Client: How can a small helical protein grip a surface that mixes greasy side chains with charged ones? Covering the first sheds water favorably, but covering the second is costly without a polar partner. My target is the MoaD/ThiS family protein from Thermosipho africanus.

The target sequence is: MLVKFVGSIKYLLGKSSIEIDFKGENDLFKQISKKLNKEVLIKIDKENKKTFLIINDTQPIKLSVVILNNGENILRKSKIEDGELAIILPVGGG

The starting minibinder is: QSEEERLKAQLYSMIVEYLGIRSPRNLRILRRVVERSEVTAHNFQEAASDIVGEYRRAVRRADAQ

Modelled complex:
């Protein structure tokens, strides 16, 4: 699985992409955390239709992100599938 | 600039980067799709994937002409 970091998040994490051996969504963020050498988790708030990335370094940082799996929003999927995962931190316009 | 215009600018920029859009034609297609979309703070994350889908359909139509 190719995991892409789009927007300013790539500078926060120090990588624009990582490649992992996808073994299901329960293992996914453990492998991402290992590749980034820092704890990375997601939190999905289906009621408010929000996805957050939580980065635990010295202090937890909670970021509002868009996550697309093979171009589809994970908010609308029953499970994450192998292929591509894009984690997108929108930057301000203007 | 209204909040909706600011959110649309964010979506435009992130989708250009996500898809690697470079051609002037395709940039215009994306801008038109974004302009027509309803974007609020509430629907922002879902609007992103909806706009990607509409953009891809519009590009396919343009390629077929």
């Amino acid at each position: 699985m190719l995991v892409k970091f789009v927007g300013s998040i790539k500078y926060l994490l120090g990588k624009s992409s990582i490649e992992i051996d996808f073994k299901g969504e329960n293992d996914l963020f453990k492998q991402i955390s290992k590749k980034l050498n820092k704890e990375v988790l997601i939190k999905i708030d289906k009621e408010n239709k929000k996805t957050f990335l939580i980065i635990n370094d010295t202090q937890p940082i909670k970021l509002s992100v868009v996550i697309l799996n093979n171009g589809e929003n994970i908010l609308r999927k029953s499970k994450i599938e192998d292929g591509e995962l894009a984690i997108i931190l929108p930057v301000g316009g203007g | 600039q209204s909040e909706e215009e600011r959110l649309k600018a964010q979506l435009y920029s992130m989708i250009v980067e996500y898809l690697g859009i470079r051609s002037p034609r395709n940039l215009r297609i994306l801008r038109r799709v974004v302009e027509r979309s309803e974007v609020t703070a509430h629907n922002f994350q879902e609007a992103a994937s909806d706009i990607v889908g509409e953009y891809r359909r519009a590009v396919r139509r343009a390629d077929a002409q």

Consultant: The binder meets that surface with its first and third helices. Every structure here, and every verdict on whether binding rises, falls or holds, is computed rather than measured. Each variant is built on and compared with the working design, meaning the best so far.

Client: Is p.Gln10His with p.Asp50Gly harmful or helpful?

Consultant: Very harmful, by prediction. Binder Gln10, in the first helix, rests on target Val91 and Gly92, while Asp50, in the third, forms a salt bridge with target Arg76. The variant has no reliable placement. Glycine removes the charge and may loosen the helix, though histidine could share the blame.

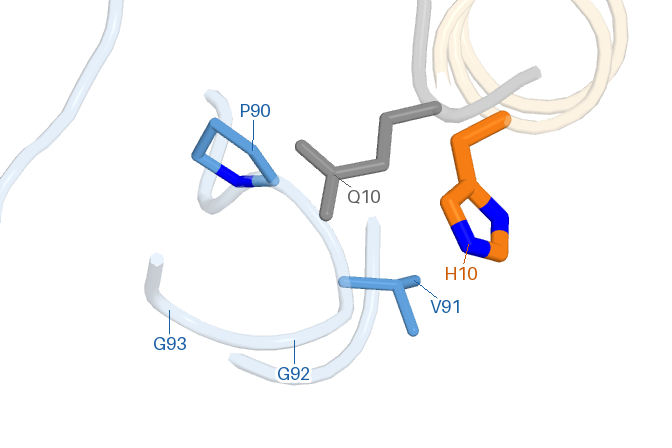
Binder p.Gln10His near target Pro90, Val91 and Gly92, with the old side chain gray, the new one orange and target residues blue. Here and below, any dashes link polar atoms that lie close in one sampled model; the discussion ignores those that don't recur across predictions.

Client: What happens to affinity with p.Ala48Ser and p.Ser49Pro?

Consultant: Predicted affinity falls sharply. These third-helix residues lie against target Val66 and Asn73, respectively, and the variant's position is uncertain. Proline probably disrupts the helix, while serine brings a hydroxyl to a greasy contact.

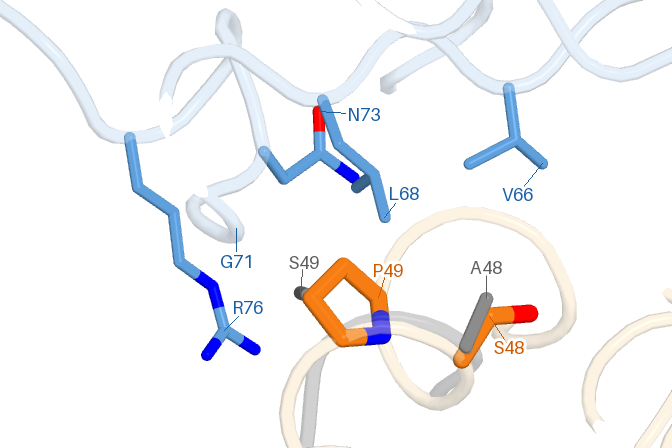
Binder p.Ala48Ser and p.Ser49Pro near target Val66, Asn73 and Arg76.

Client: Would you call the variant with p.Gln10Leu, p.Glu17Trp and p.Gln45Leu better, worse or a tie?

Consultant: Far worse, as modelled. Binder Glu17, in the first helix, touches target Val6, hydrogen-bonds to the Gly7 backbone and pairs with Lys10. Binder Gln45, in the third, hydrogen-bonds to target Thr51, Ser64 and Val65. No dependable complex emerges, plausibly because the hydrophobic replacements cannot keep that polar network.

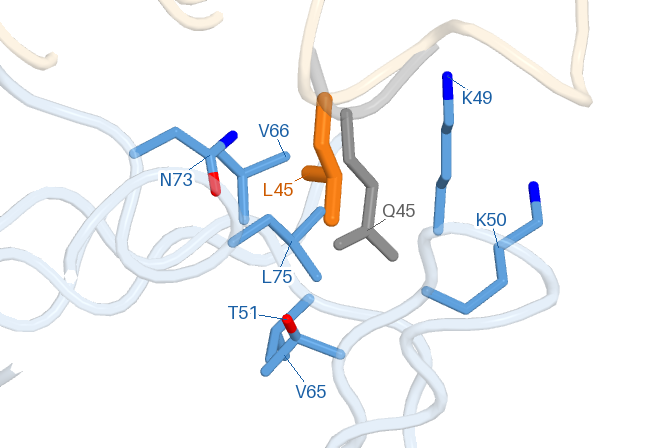
Binder p.Gln45Leu, laid onto the earlier design's pose, near target Lys50, Thr51, Val65 and Val66.

Client: Does combining p.His42Glu, p.Phe44Val and p.Glu46Gln retain, exceed or fall short of the working design's binding?

Consultant: It is predicted to fall short. In the binder's third helix, His42 skims the target around Lys49, Phe44 covers target Pro90, and Glu46 forms salt bridges with target Lys49 and Arg76. The new arrangement is unresolved, but a smaller hydrophobe and a neutralized Glu46 could each cost something.

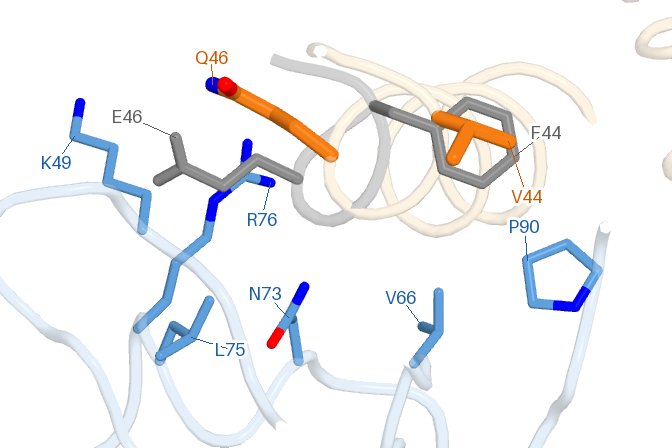
Binder p.Glu46Gln and p.Phe44Val near target Lys49, Arg76 and Pro90.

Client: Would a variant with p.Glu17Gln, p.Glu46Ile and p.Asp50Glu bind less well?

Consultant: Yes, less well in the prediction. Binder Gln17 merely grazes target Val6 and Gly7, without the Lys10 salt bridge. Binder Ile46 lies against target Lys49, Leu75 and Arg76 but cannot pair charges, whereas Glu50 keeps the bridge to Arg76. Binder Tyr18 also loses a backbone hydrogen bond to target Lys4. Hydrophobic contact seems a poor trade for the lost charges.

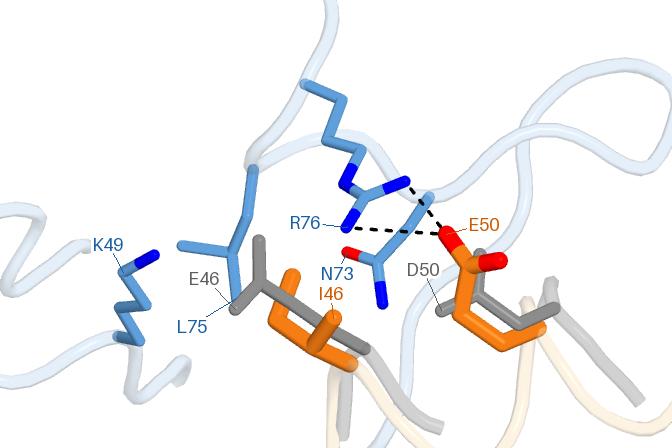
Binder p.Glu46Ile and p.Asp50Glu near target Lys49, Leu75 and Arg76.

Client: Do p.Glu17Leu, p.Ala48Leu and p.Arg56Lys together harm or help?

Consultant: They harm predicted binding. Binder Leu48 adds target Leu68 to its Val66 contact, but Leu17 gives up the bonds to target Gly7 and Lys10, and Lys56 loses a faint contact with target Gly71. Binder Gln10 also leaves target Val91 and Gly92, and Tyr18 loses its bond to target Lys4, suggesting a shifted first helix.

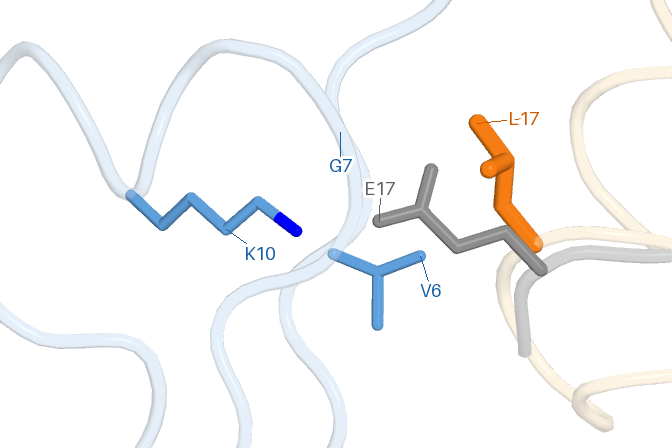
Binder p.Glu17Leu near target Val6, Gly7 and Lys10.

Client: How does affinity respond to p.Glu17Phe, p.Tyr18Leu and p.Asp50Trp?

Consultant: Computed affinity drops steeply. Binder Tyr18 lies across target Val6, Leu68, Ala86 and Ile88 and hydrogen-bonds to Glu84. Leucine lacks its ring and hydroxyl, and the other mutations remove the partners of target Lys10 and Arg76. Any of these might explain why no clear binding mode appears.

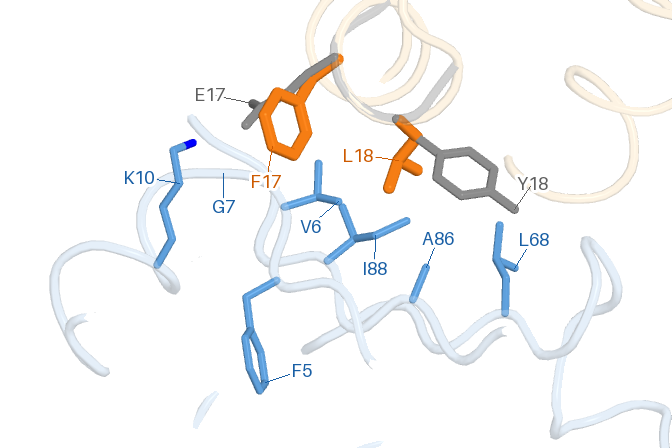
Binder p.Tyr18Leu and p.Glu17Phe, laid onto the earlier design's pose, near target Val6, Lys10, Leu68 and Ile88.

Client: Better, worse or tie for p.His42Arg, p.Gln45Ser and p.Tyr55Phe?

Consultant: Far better by prediction, and this becomes the working design. Binder Ser45 gives up glutamine's contacts with target Lys50, Thr51, Ser64, Val65 and Val66, keeps the backbone hydrogen bond to Asn73 and adds a side-chain bond there. Binder Arg42 only brushes target Asn48 and Lys49, and position 55 has no lasting target contact before or after. A smaller residue may seat the helix more comfortably, but the contacts do not establish which mutation helps.

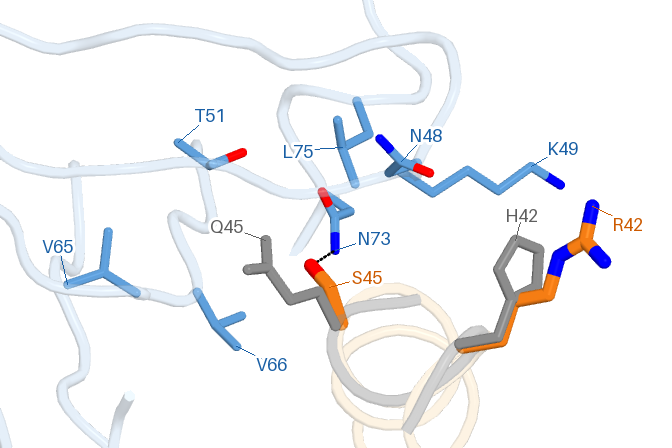
Binder p.Gln45Ser and p.His42Arg near target Asn48, Lys49, Thr51 and Asn73.

Client: With p.Gln10Trp, p.Glu17Pro and p.Val52Ile, is that binding retained, exceeded or not reached?

Consultant: Not reached, in the model. Binder Trp10 rests on target Val91, which glutamine was only skimming, and Ile52 grazes target Leu68 as valine did. Binder Pro17 still touches target Val6 but loses the bonds to Gly7 and Lys10, the likeliest cost. Binder Tyr18 also sits less closely against target Glu84.

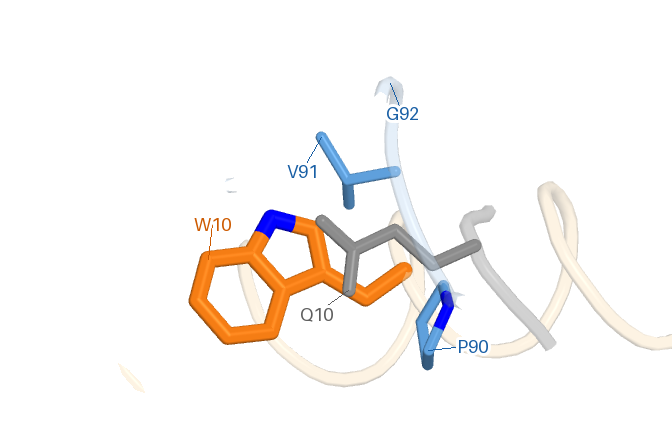
Binder p.Gln10Trp near target Pro90, Val91 and Gly92.

Client: Would p.Glu17Tyr, p.Glu46Lys and p.Val52Arg weaken binding?

Consultant: Yes, greatly, according to the prediction. The variant finds no convincing position. It removes the acid facing target Lys10, puts a positive charge opposite target Lys49 and Arg76, and adds another near target Leu68. Lost attraction and new repulsion probably combine.

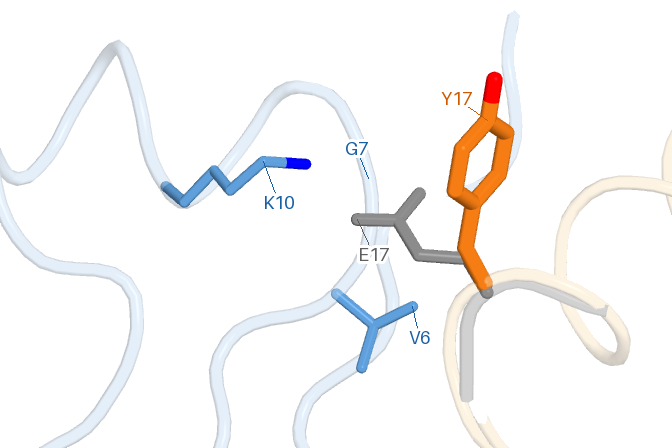
Binder p.Glu17Tyr, laid onto the earlier design's pose, near target Val6, Gly7 and Lys10.

Client: Are p.Tyr18Trp and p.Ser45Val harmful or helpful?

Consultant: Strongly harmful to modelled binding. Tryptophan lacks the hydroxyl that binder Tyr18 offers target Glu84 and may crowd that patch. Valine cannot make serine's side-chain bond to target Asn73. Without a trustworthy structure, both explanations remain tentative.

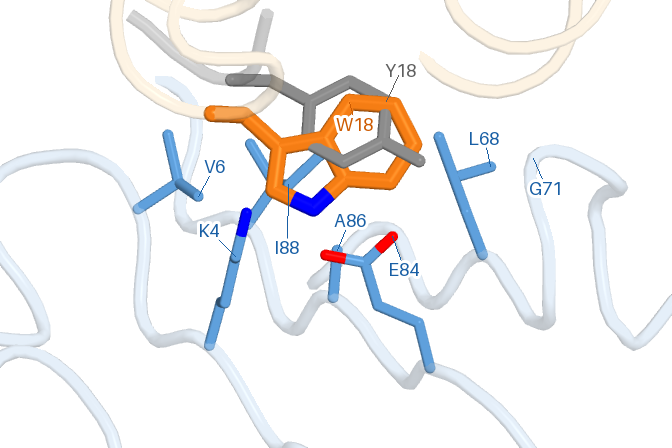
Binder p.Tyr18Trp near target Val6, Leu68, Glu84 and Ile88.

Client: What do p.Glu17Lys and p.Glu46Gln do to affinity?

Consultant: Expected affinity falls a long way. Binder position 17 now brings a like charge to target Lys10, and position 46 can no longer form salt bridges with target Lys49 and Arg76. Both helices lose a charge partner, which may be why the complex is poorly defined.

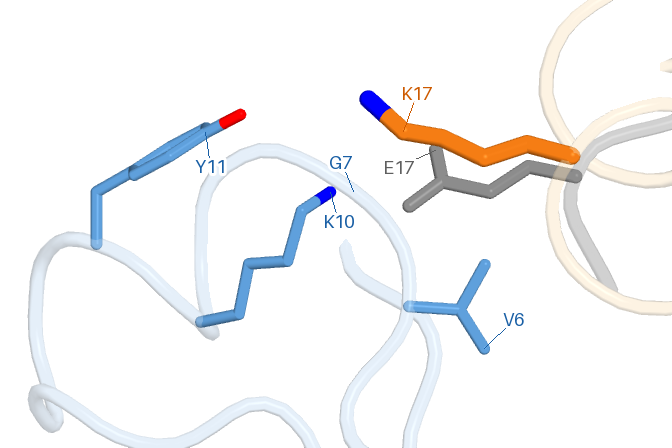
Binder p.Glu17Lys, laid onto the earlier design's pose, near target Val6, Gly7 and Lys10.

Client: How would you tag p.Glu17Arg, p.Ser45Met and p.Asp50Ala: better, worse or tie?

Consultant: Much worse, computationally. Arginine would probably repel target Lys10, methionine replaces the hydroxyl bonded to target Asn73 with bulk, and alanine abandons the salt bridge to target Arg76. No credible pose remains to tell these effects apart.

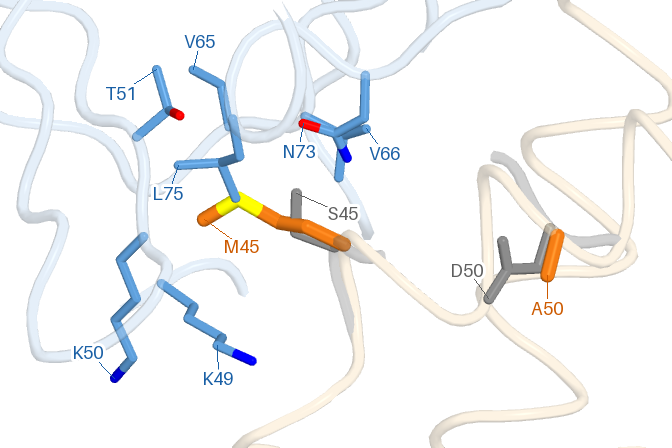
Binder p.Ser45Met and p.Asp50Ala, laid onto the earlier design's pose, near target Thr51, Val66 and Asn73.

Client: Does the variant with p.Arg42Glu and p.Ser45Gln match, exceed or fall short of the working design?

Consultant: Its predicted binding falls far short. Binder Gln45 regains its network with target Thr51, Ser64 and Val65 but lacks serine's side-chain bond to Asn73. Binder Glu42 makes no lasting contact, despite the target lysines nearby. Binder Ala48 settles onto target Val66, while Tyr18 eases away from target Glu84. More contacts need not mean a better design. The result fits a preference for Ser45, but position 42 changes too, so the cause stays open.

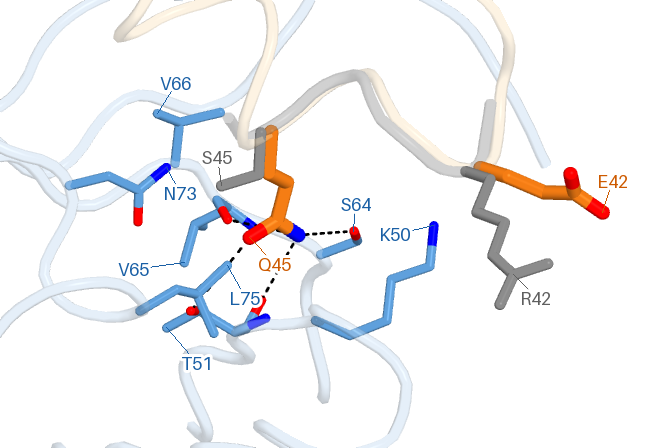
Binder p.Ser45Gln and p.Arg42Glu near target Thr51, Ser64, Val65 and Asn73.

Client: Would the binder hold less well with p.Phe44Ile and p.Glu46Arg?

Consultant: Yes, far less well, as computed. Binder Phe44 covers target Val66 and Pro90 in the working design, and isoleucine offers less surface. Binder Arg46 would face target Lys49 and Arg76, presumably turning attraction into repulsion. The variant cannot be placed with any certainty.

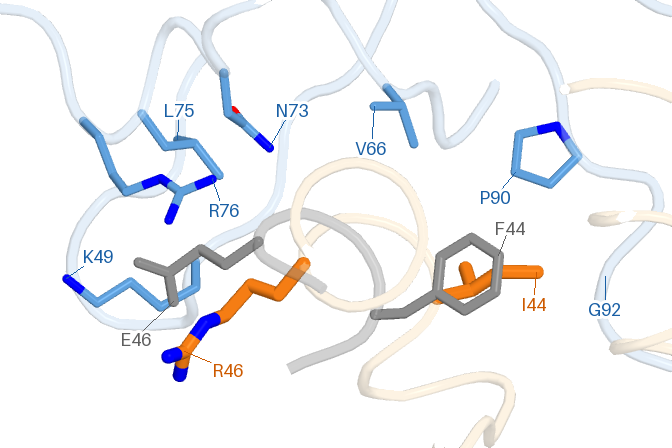
Binder p.Glu46Arg and p.Phe44Ile near target Lys49, Val66, Arg76 and Pro90.

Client: Is the pair p.Tyr18Val and p.Ala48Glu harmful or helpful?

Consultant: Severely harmful in the prediction, with no settled binding mode. Valine is probably too short to cover tyrosine's hydrophobic patch and cannot hydrogen-bond to target Glu84. Binder Glu48 would also bring a charge beside greasy target Val66.

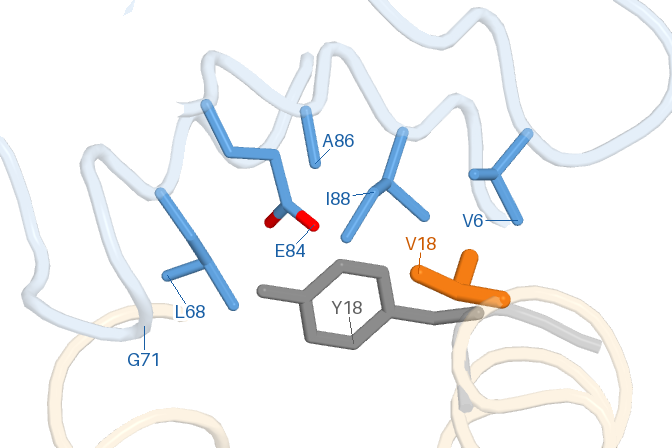
Binder p.Tyr18Val, laid onto the earlier design's pose, near target Val6, Leu68, Glu84 and Ile88.

Client: What happens to affinity when p.Ser13Pro and p.Met14Val are introduced?

Consultant: Predicted affinity rises, and both mutations join the working design. In the binder's first helix, Val14 keeps methionine's contacts with target Ile88 and Pro90 but not Val66, against which binder Ala48 now sits more firmly. Position 13 makes no persistent target contact as either residue. A compact valine may let the helices nestle closer, or proline may adjust the helix's shape; neither is tested alone.

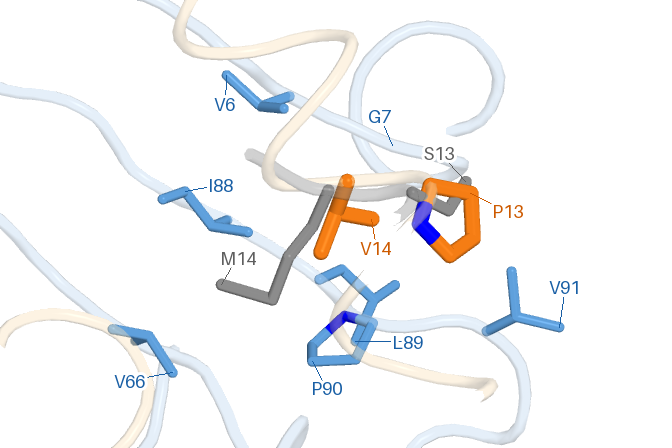
Binder p.Met14Val and p.Ser13Pro near target Val66, Ile88 and Pro90.

Client: Better, worse or tie for p.Val14Ile with p.Val52Tyr?

Consultant: Far worse, as predicted. Binder Ile14 touches target Ile88 and Pro90 just as valine does. Binder Tyr52 trades a faint contact with target Leu68 for a firmer one with Gly71, and Tyr18 loses its close fit against target Glu84. Added bulk may disturb the seating, but these modest changes hardly explain so large a loss.

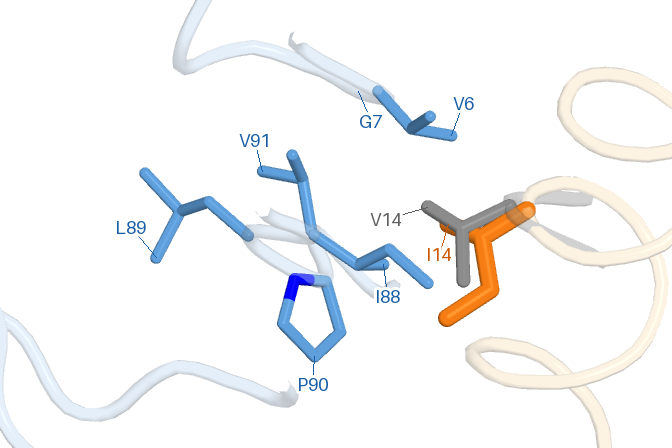
Binder p.Val14Ile near target Val6, Ile88 and Pro90.

Client: Which design comes out best overall?

Consultant: The one carrying p.Ser13Pro, p.Met14Val, p.His42Arg, p.Gln45Ser and p.Tyr55Phe. It is predicted to bind far better than the starting design, with a confidently modelled interface.

Its sequence is: QSEEERLKAQLYPVIVEYLGIRSPRNLRILRRVVERSEVTARNFSEAASDIVGEFRRAVRRADAQ

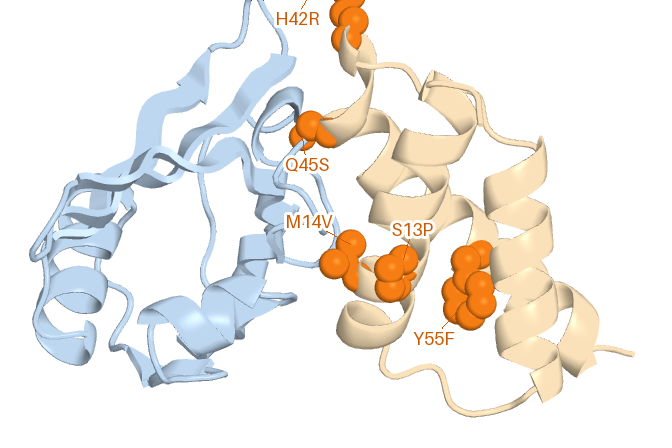
The whole final complex, with the target pale blue, the binder pale orange and side chains that differ from the start as orange spheres.

Client: So what does this target want from a binder?

Consultant: The predictions favor a closely fitted hydrophobic center flanked by acids, though mutations always come in groups, so individual preferences are inferred. The acids are binder Glu17, facing target Lys10 and the Gly7 backbone; Glu46, facing target Lys49 and Arg76; and Asp50, also facing Arg76, where glutamate can keep the bridge.

In the center, they favor binder Tyr18, with its ring on target Val6, Leu68 and Ala86 and its hydroxyl at Glu84, and binder Phe44 on target Pro90. Compact side chains suit the rest: binder Val14 on target Ile88 and Pro90, Ala48 on target Val66, and Ser45 and Ser49 at target Asn73. Binder Gln10 covers target Val91 at the edge. Binder Arg42 sits near the like charge of target Lys49, so its presence is no evidence of a favorable contact.

The predictions argue against neutralizing or reversing the acids, replacing the aromatic residues at binder positions 18 and 44, enlarging positions 45, 48 or 52, and placing proline at the contact positions 17 or 49.